Designing a nanobody against a Cryptosporangium nitroreductase

The target, a deazaflavin-dependent nitroreductase family protein: MASFNDTVIENFRANDGVLGGHWEGKETLLLHTPGRKSGKNFVNPLVAAPFEGSYIVCGSGGGVPEDPQWVANLEAVDGPVTVELGSRTVQADVRVVRPGRDDDWEKLYGVWREYWPDAADYETKTDRKFPVAVVTVR

The starting nanobody: QVQLVESGGGLVQAGGSLRLSCAASGSSLSKYLVGWYRQAPGKQRDFLAVILGGRPLGYADSVKGRFTISRDNAKNTAYLQMNSLKVEDTAVYYCAAFSLSDFTPVYWGQGTQVTVSS

Modelled complex:
Amino acid sequence: MASFNDTVIENFRANDGVLGGHWEGKETLLLHTPGRKSGKNFVNPLVAAPFEGSYIVCGSGGGVPEDPQWVANLEAVDGPVTVELGSRTVQADVRVVRPGRDDDWEKLYGVWREYWPDAADYETKTDRKFPVAVVTVR
Amino acid sequence: QVQLVESGGGLVQAGGSLRLSCAASGSSLSKYLVGWYRQAPGKQRDFLAVILGGRPLGYADSVKGRFTISRDNAKNTAYLQMNSLKVEDTAVYYCAAFSLSDFTPVYWGQGTQVTVSS
Repeated sequence: MASFNDTVIENFRANDGVLGGHWEGKETLLLHTPGRKSGKNFVNPLVAAPFEGSYIVCGSGGGVPEDPQWVANLEAVDGPVTVELGSRTVQADVRVVRPGRDDDWEKLYGVWREYWPDAADYETKTDRKFPVAVVTVR
Repeated sequence: QVQLVESGGGLVQAGGSLRLSCAASGSSLSKYLVGWYRQAPGKQRDFLAVILGGRPLGYADSVKGRFTISRDNAKNTAYLQMNSLKVEDTAVYYCAAFSLSDFTPVYWGQGTQVTVSS
């Protein structure tokens, strides 16, 4: 039985990463992470803001009160991860950037926030500040 | 904040049709993916269909060809047209709004009961 996430992923792959509609003119990627407890491979479709030859993705969860699991899973990876961009599957270096921990968080979240201004709505739902990740294709 | 209210459920004979509505208030549904789910007694909540703007992205195999998801921007409402209903379609039907940035469910309706009699 197809899930919601599987349906989105199938549409991403079938259309070479182009989702259209509200995403017109926006980059989206599929982020692969191993579960830090299970080792199972998870795939998350994420809006990815281009920045200085890299991409910024955000753990907003649409404003839910806790970080999505992929953030912690990604941070636990030692080495590159698999990313699907357009029709390409690539290896990427990743750096998780956390508010209050990393000095460049405000700059990098600001880039993503400007790229996806609907995040203003997410910010109203929670006091949580959203970690981001810098994704650099090898 | 978005509030979602489902309507259009009820009792219908097998082979019949129903149209469910998911009316949103507080913000535009255009900022979200909209999905339909159902939950039969004693079962987990099952995905049925999802729509982006005016484009259905996909359907669960169990309802493909029988159910159609759509939306009307002017009414800020999403719909599930259910045809050729079967007793197995008896469930509480929920709509949900998903963030467009990471596809996370952020709002759920209260549900509407659909009962299909033989």

At the site, the target's Phe4 and Trp23 meet several hydrophobic binder side chains, while CDR3 reaches toward its Val47, Trp116, Tyr122 and Ser60 to Gly62 loop. Numbering is sequential along each chain, with no antibody scheme. All structures and binding outcomes here are computed, and none is measured. Each mutant is made from, and compared with, the baseline: the best design so far.

What do Y32M and Y107F do together? The binder's Tyr32 grazes target Lys125, and its Tyr107 rests against it.

Prediction: The mutant ranks worse. Met32 has no steady contact, Phe107 only brushes the lysine, and binder Lys31 loses its salt bridge to target Asp121. Either mutation could be responsible.

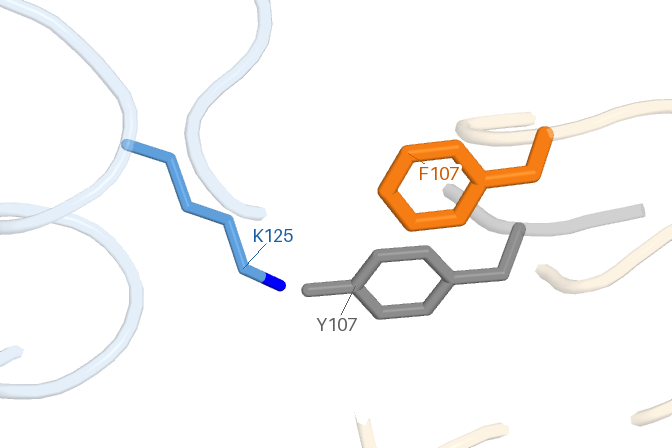
Y107F beside target Lys125, with the old side chain gray, the new one orange and the target blue. These views use one predicted model apiece and draw its polar contacts as dashes; some don't hold up in repeat predictions, and the text doesn't count them.

How about S101E with F103I in CDR3? Ser101 pairs backbones with target Val47 and hydrogen-bonds to Ser60 and Tyr122, while Phe103 covers target Phe4, Val8, Trp23 and Pro45.

Prediction: The pair is predicted to boost binding and becomes the baseline. Glu101 keeps serine's contacts and adds hydrogen bonds to the target backbone at Gly61 and Gly62, while Ile103 gives up Val8. Backbone amides suit a carboxylate, which may explain the gain, though neither mutation is tested alone.

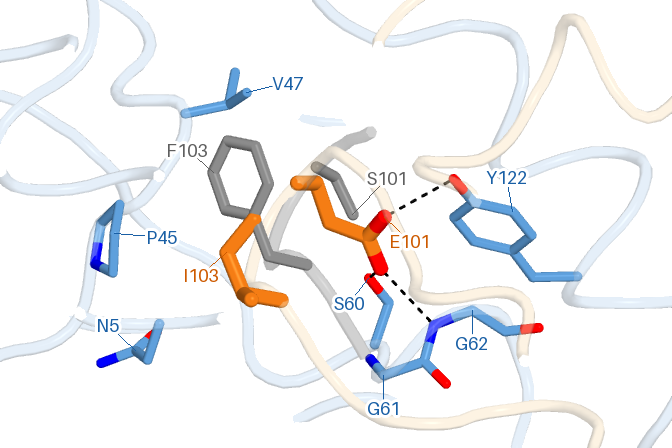
S101E and F103I among target Pro45, Val47, Ser60, Gly61, Gly62 and Tyr122.

What follows from F98Y and T104D? In CDR3, Phe98 touches target Phe4, and Thr104 lies against target Gly61 and Val64.

Prediction: A large predicted loss, with no reliable placement of the binder. Burying a new hydroxyl or charge could be costly, but there are no contacts to judge by.

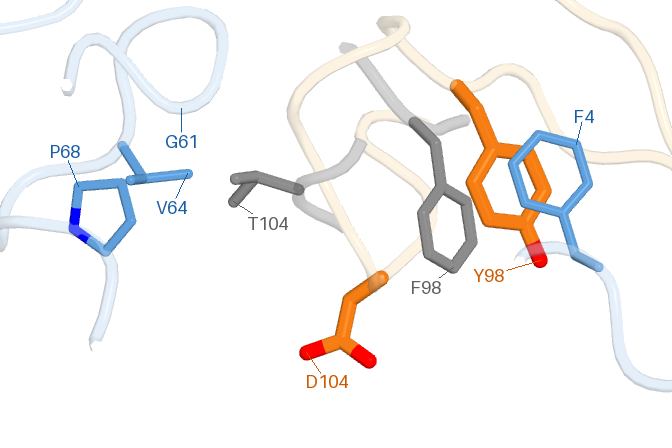
F98Y and T104D with target Phe4, Gly61, Val64 and Pro68.

Binder Ser99 just reaches target Gly61 and Gly62. How does S99L fare?

Prediction: It is predicted to diminish binding. Leucine presses against target Gly62 and Tyr122, but binder Tyr32 loses a hydrogen bond to target Lys125. The added bulk probably shifts the neighboring loops.

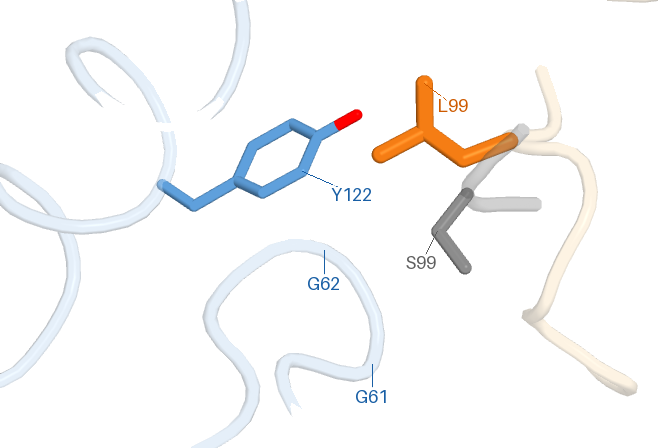
S99L near target Gly61, Gly62 and Tyr122.

What if F98W enlarges the binder ring that touches target Phe4?

Prediction: This ranks worse. Tryptophan still meets Phe4, while binder Asp102 loses contact with target Trp70. The larger ring may displace CDR3 without gaining a partner.

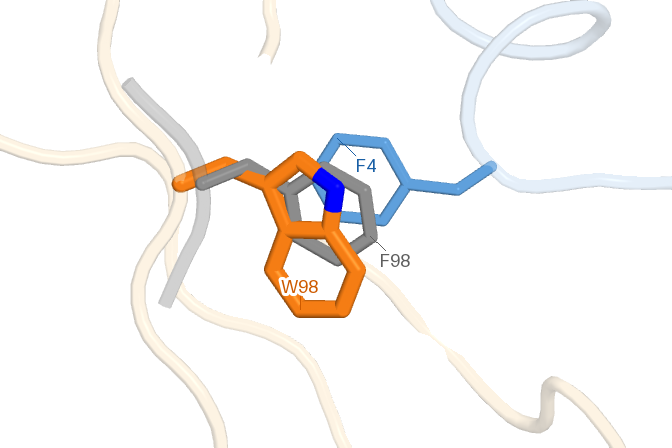
F98W beside target Phe4.

What about Y32E with D102G? Binder Tyr32 hydrogen-bonds to target Lys125, and binder Asp102 to target Trp70 and the Gly61 backbone.

Prediction: The pair is predicted to destabilize the complex greatly. Glu32 finds no lasting partner, despite a charge opposite to the lysine's, and Gly102 hardly reaches Gly61. Binder Leu100 also loses its backbone bond to target Trp23. Glycine may loosen CDR3, but the two effects cannot be separated.

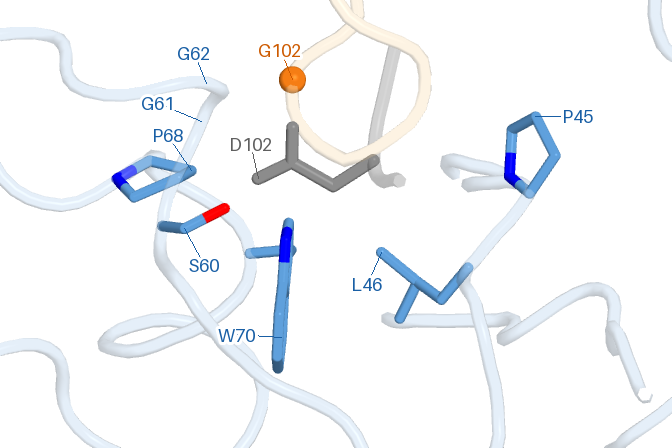
D102G with target Ser60, Gly61, Gly62 and Trp70.

F98H offers target Phe4 a smaller, more polar ring than the binder's phenylalanine. Which way does it go?

Prediction: A predicted gain, and His98 joins the baseline. It still touches Phe4. Binder Ile103 now reaches target Asn5 and Val8, and binder Val106 meets target Gly62, although the hydrogen bonds to target Lys125 and Trp70 disappear. A compact ring seems to let CDR3 settle, consistent with the losses seen with larger ones.

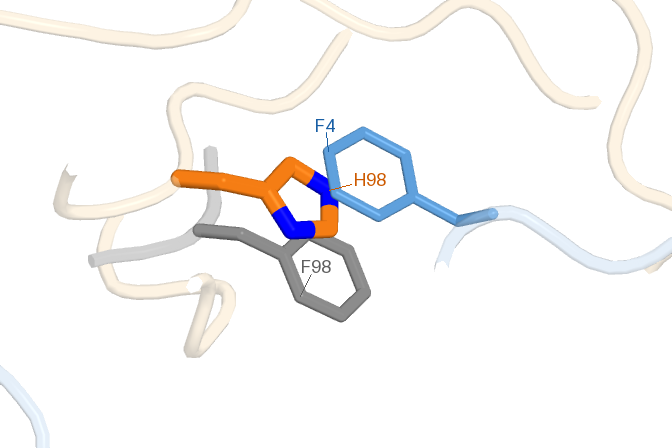
F98H beside target Phe4.

What happens with L33V and E101L? Leu33 in CDR1 touches target Phe4 and Trp23, and binder Glu101 bonds to the target's Ser60 to Gly62 loop.

Prediction: The mutant ranks far worse. Val33 keeps both partners, but Leu101 moves to another patch, target Val8, Leu19, Trp23 and Pro45. Losing the polar anchor probably lets CDR3 rearrange, though L33V may contribute.

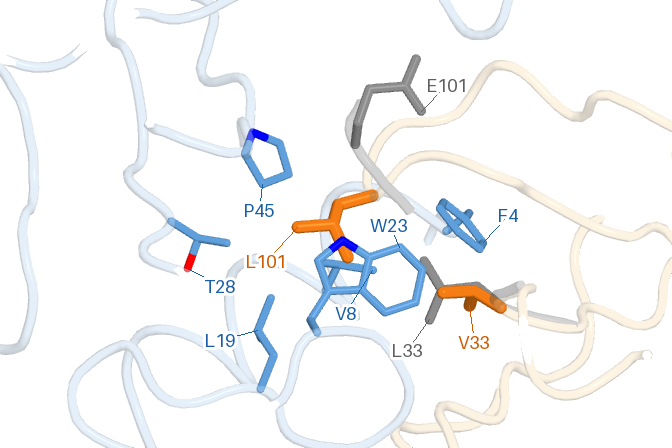
E101L and L33V near target Phe4, Val8, Leu19, Trp23 and Pro45, with the old binder laid onto the new pose.

And E101V alone? Besides its hydrogen bonds, binder Glu101 lies against target Trp112, Trp116 and Tyr122.

Prediction: Valine is predicted to diminish binding sharply. It keeps those aromatic neighbors and the backbone pairing with target Val47, but its side chain cannot hydrogen-bond. Hydrophobic contact alone appears insufficient here.

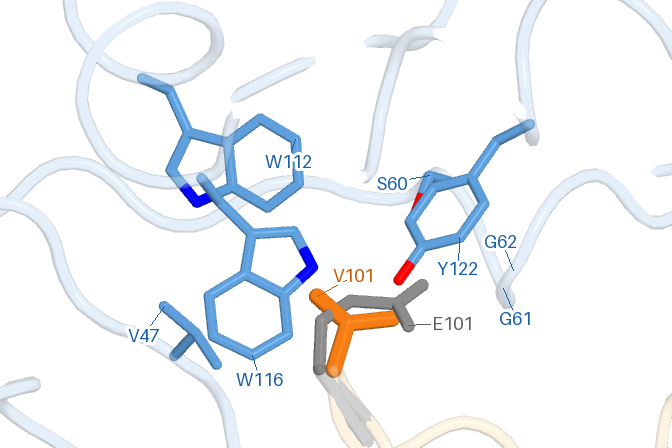
E101V among target Val47, Ser60, Trp112, Trp116 and Tyr122.

Gly35 in CDR1 makes only faint contact with target Phe4. What does G35K do?

Prediction: It ranks far worse, and the modelled complex has no dependable arrangement. A long, charged side chain plausibly lacks room beside that ring.

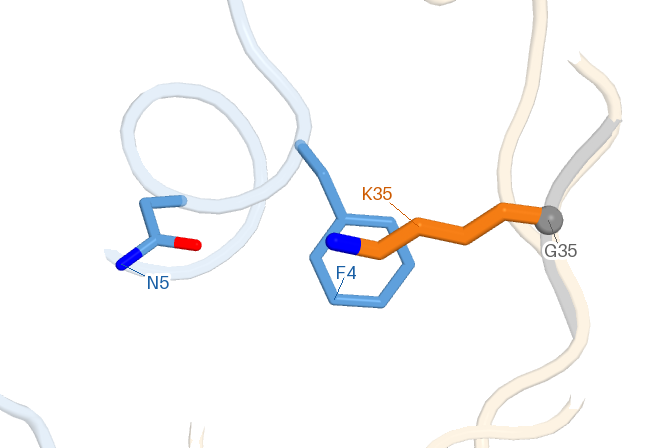
G35K laid onto the baseline pose, near target Phe4 and Asn5.

Binder Leu100 sits against target His22, Trp23 and Trp116, with a backbone bond to Trp23. What comes of L100F?

Prediction: Phenylalanine is predicted to stabilize the complex and is carried forward. It keeps those contacts and adds target Gly21. Binder Ser99 gains a hydrogen bond to target Tyr122, while Glu101 loses its bond to target Gly62. A broad ring likely fills this aromatic surface more fully.

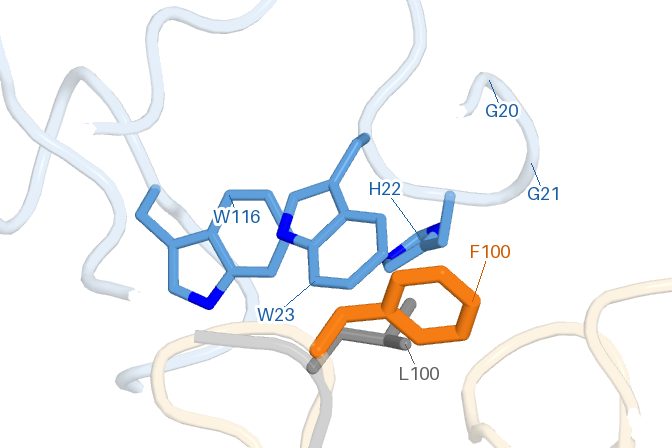
L100F with target Gly21, His22, Trp23 and Trp116.

How do G58Q and T104P fare? Gly58 in CDR2 skims target Thr7, and binder Thr104 rests on target Gly61.

Prediction: The predicted loss is large, and the binder's position becomes uncertain. Glutamine might crowd the target helix, or proline might distort CDR3.

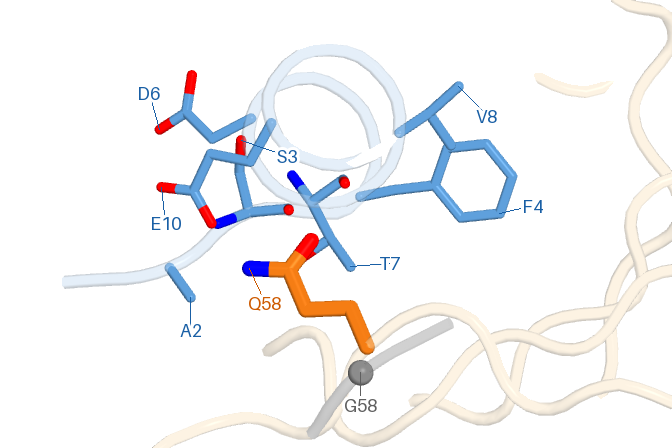
G58Q laid onto the baseline pose, near target Ser3, Phe4, Thr7 and Glu10.

With binder Ser99 now hydrogen-bonded to target Tyr122, what does S99Q bring?

Prediction: It ranks far worse. Glutamine touches target Gly62 and Tyr122 without making that bond. Since leucine also loses here, size probably matters more than polarity.

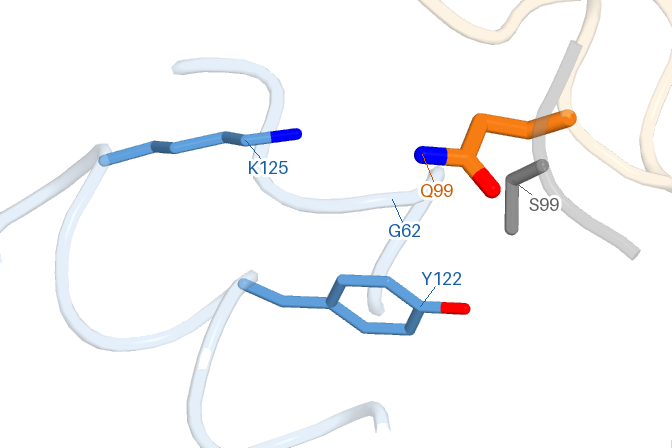
S99Q near target Gly62, Tyr122 and Lys125.

Leu57 in CDR2 leans on target Asn11 and hydrogen-bonds to it through the binder backbone. What is the effect of L57H?

Prediction: Histidine is predicted to destabilize the complex. It holds no steady contact, and binder Leu52 leaves target Leu19 and Trp23, suggesting that CDR2 shifts.

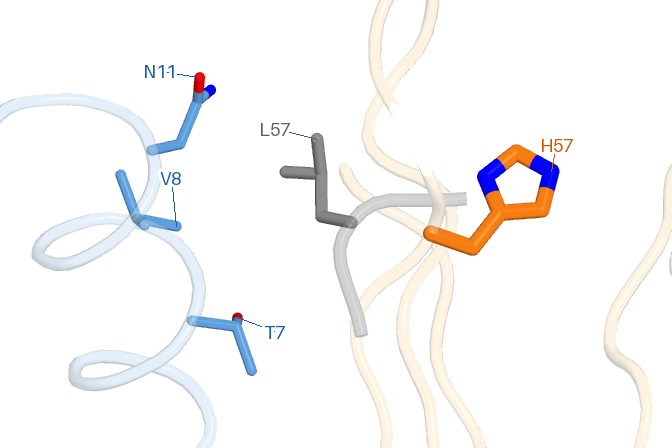
L57H beside target Thr7, Val8 and Asn11.

Arg55 in CDR2 hydrogen-bonds to the backbone of target Leu19. How does R55K compare?

Prediction: It ranks about the same, so the baseline keeps arginine. Lysine drops the bond and merely brushes target Asn11 and Asn15, so that bond probably contributes little.

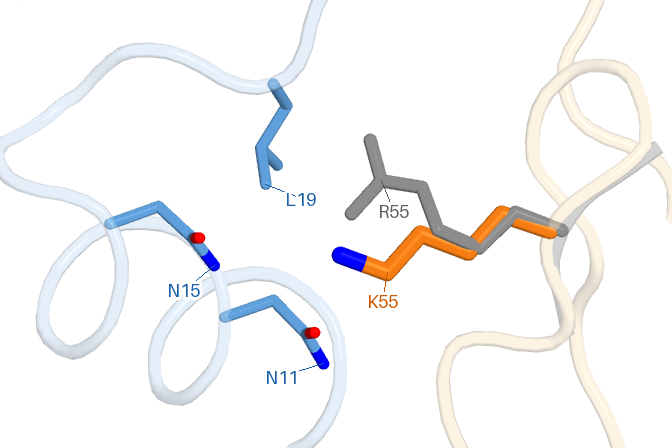
R55K with target Asn11, Asn15 and Leu19.

What if L57W replaces the binder leucine that contacts target Asn11?

Prediction: The result is a predicted loss. Tryptophan reaches target Val8, Asn11, Leu19 and Trp23, but the backbone bond is gone and binder Leu52 again loses Leu19 and Trp23. Both rings tried here seem to disturb the seating of CDR2.

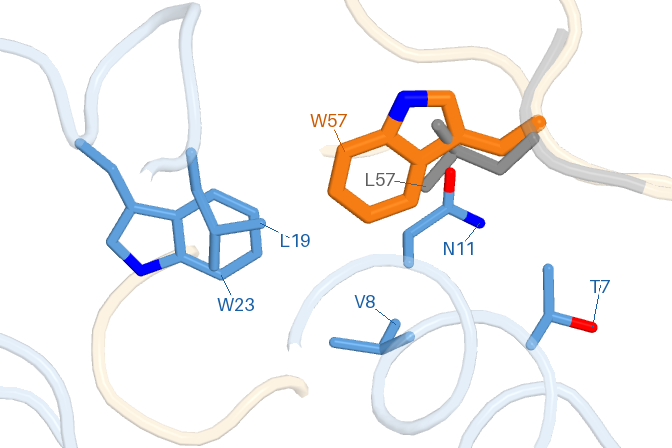
L57W among target Val8, Asn11, Leu19 and Trp23.

The best design carries F98H, L100F, S101E and F103I, and ranks far better than the start, with a confidently predicted interface: QVQLVESGGGLVQAGGSLRLSCAASGSSLSKYLVGWYRQAPGKQRDFLAVILGGRPLGYADSVKGRFTISRDNAKNTAYLQMNSLKVEDTAVYYCAAHSFEDITPVYWGQGTQVTVSS

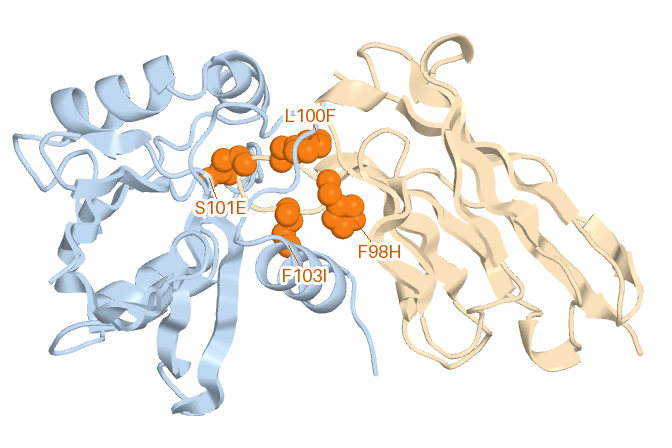
The final complex, with the target pale blue, the binder pale orange and the mutated side chains as orange spheres.

Against this target, the predictions favor an interface led by CDR3. Binder position 101 does best with glutamate, which can hydrogen-bond to the target's Ser60 loop while its backbone pairs with Val47. Position 100 favors phenylalanine against target His22, Trp23 and Trp116, and position 98 a compact histidine beside target Phe4. Hydrophobic Ile103 covers target Phe4, Trp23 and Pro45. A small serine suits position 99, and leucine at 57 preserves the backbone bond to target Asn11.

The predictions disfavor hydrophobic replacements at binder position 101, larger rings at 98, bulk at 99, rings at 57 and lysine at 35. The mutations at 32, 33, 58, 102, 104 and 107 lose in pairs and are never tried alone, so their individual costs remain uncertain.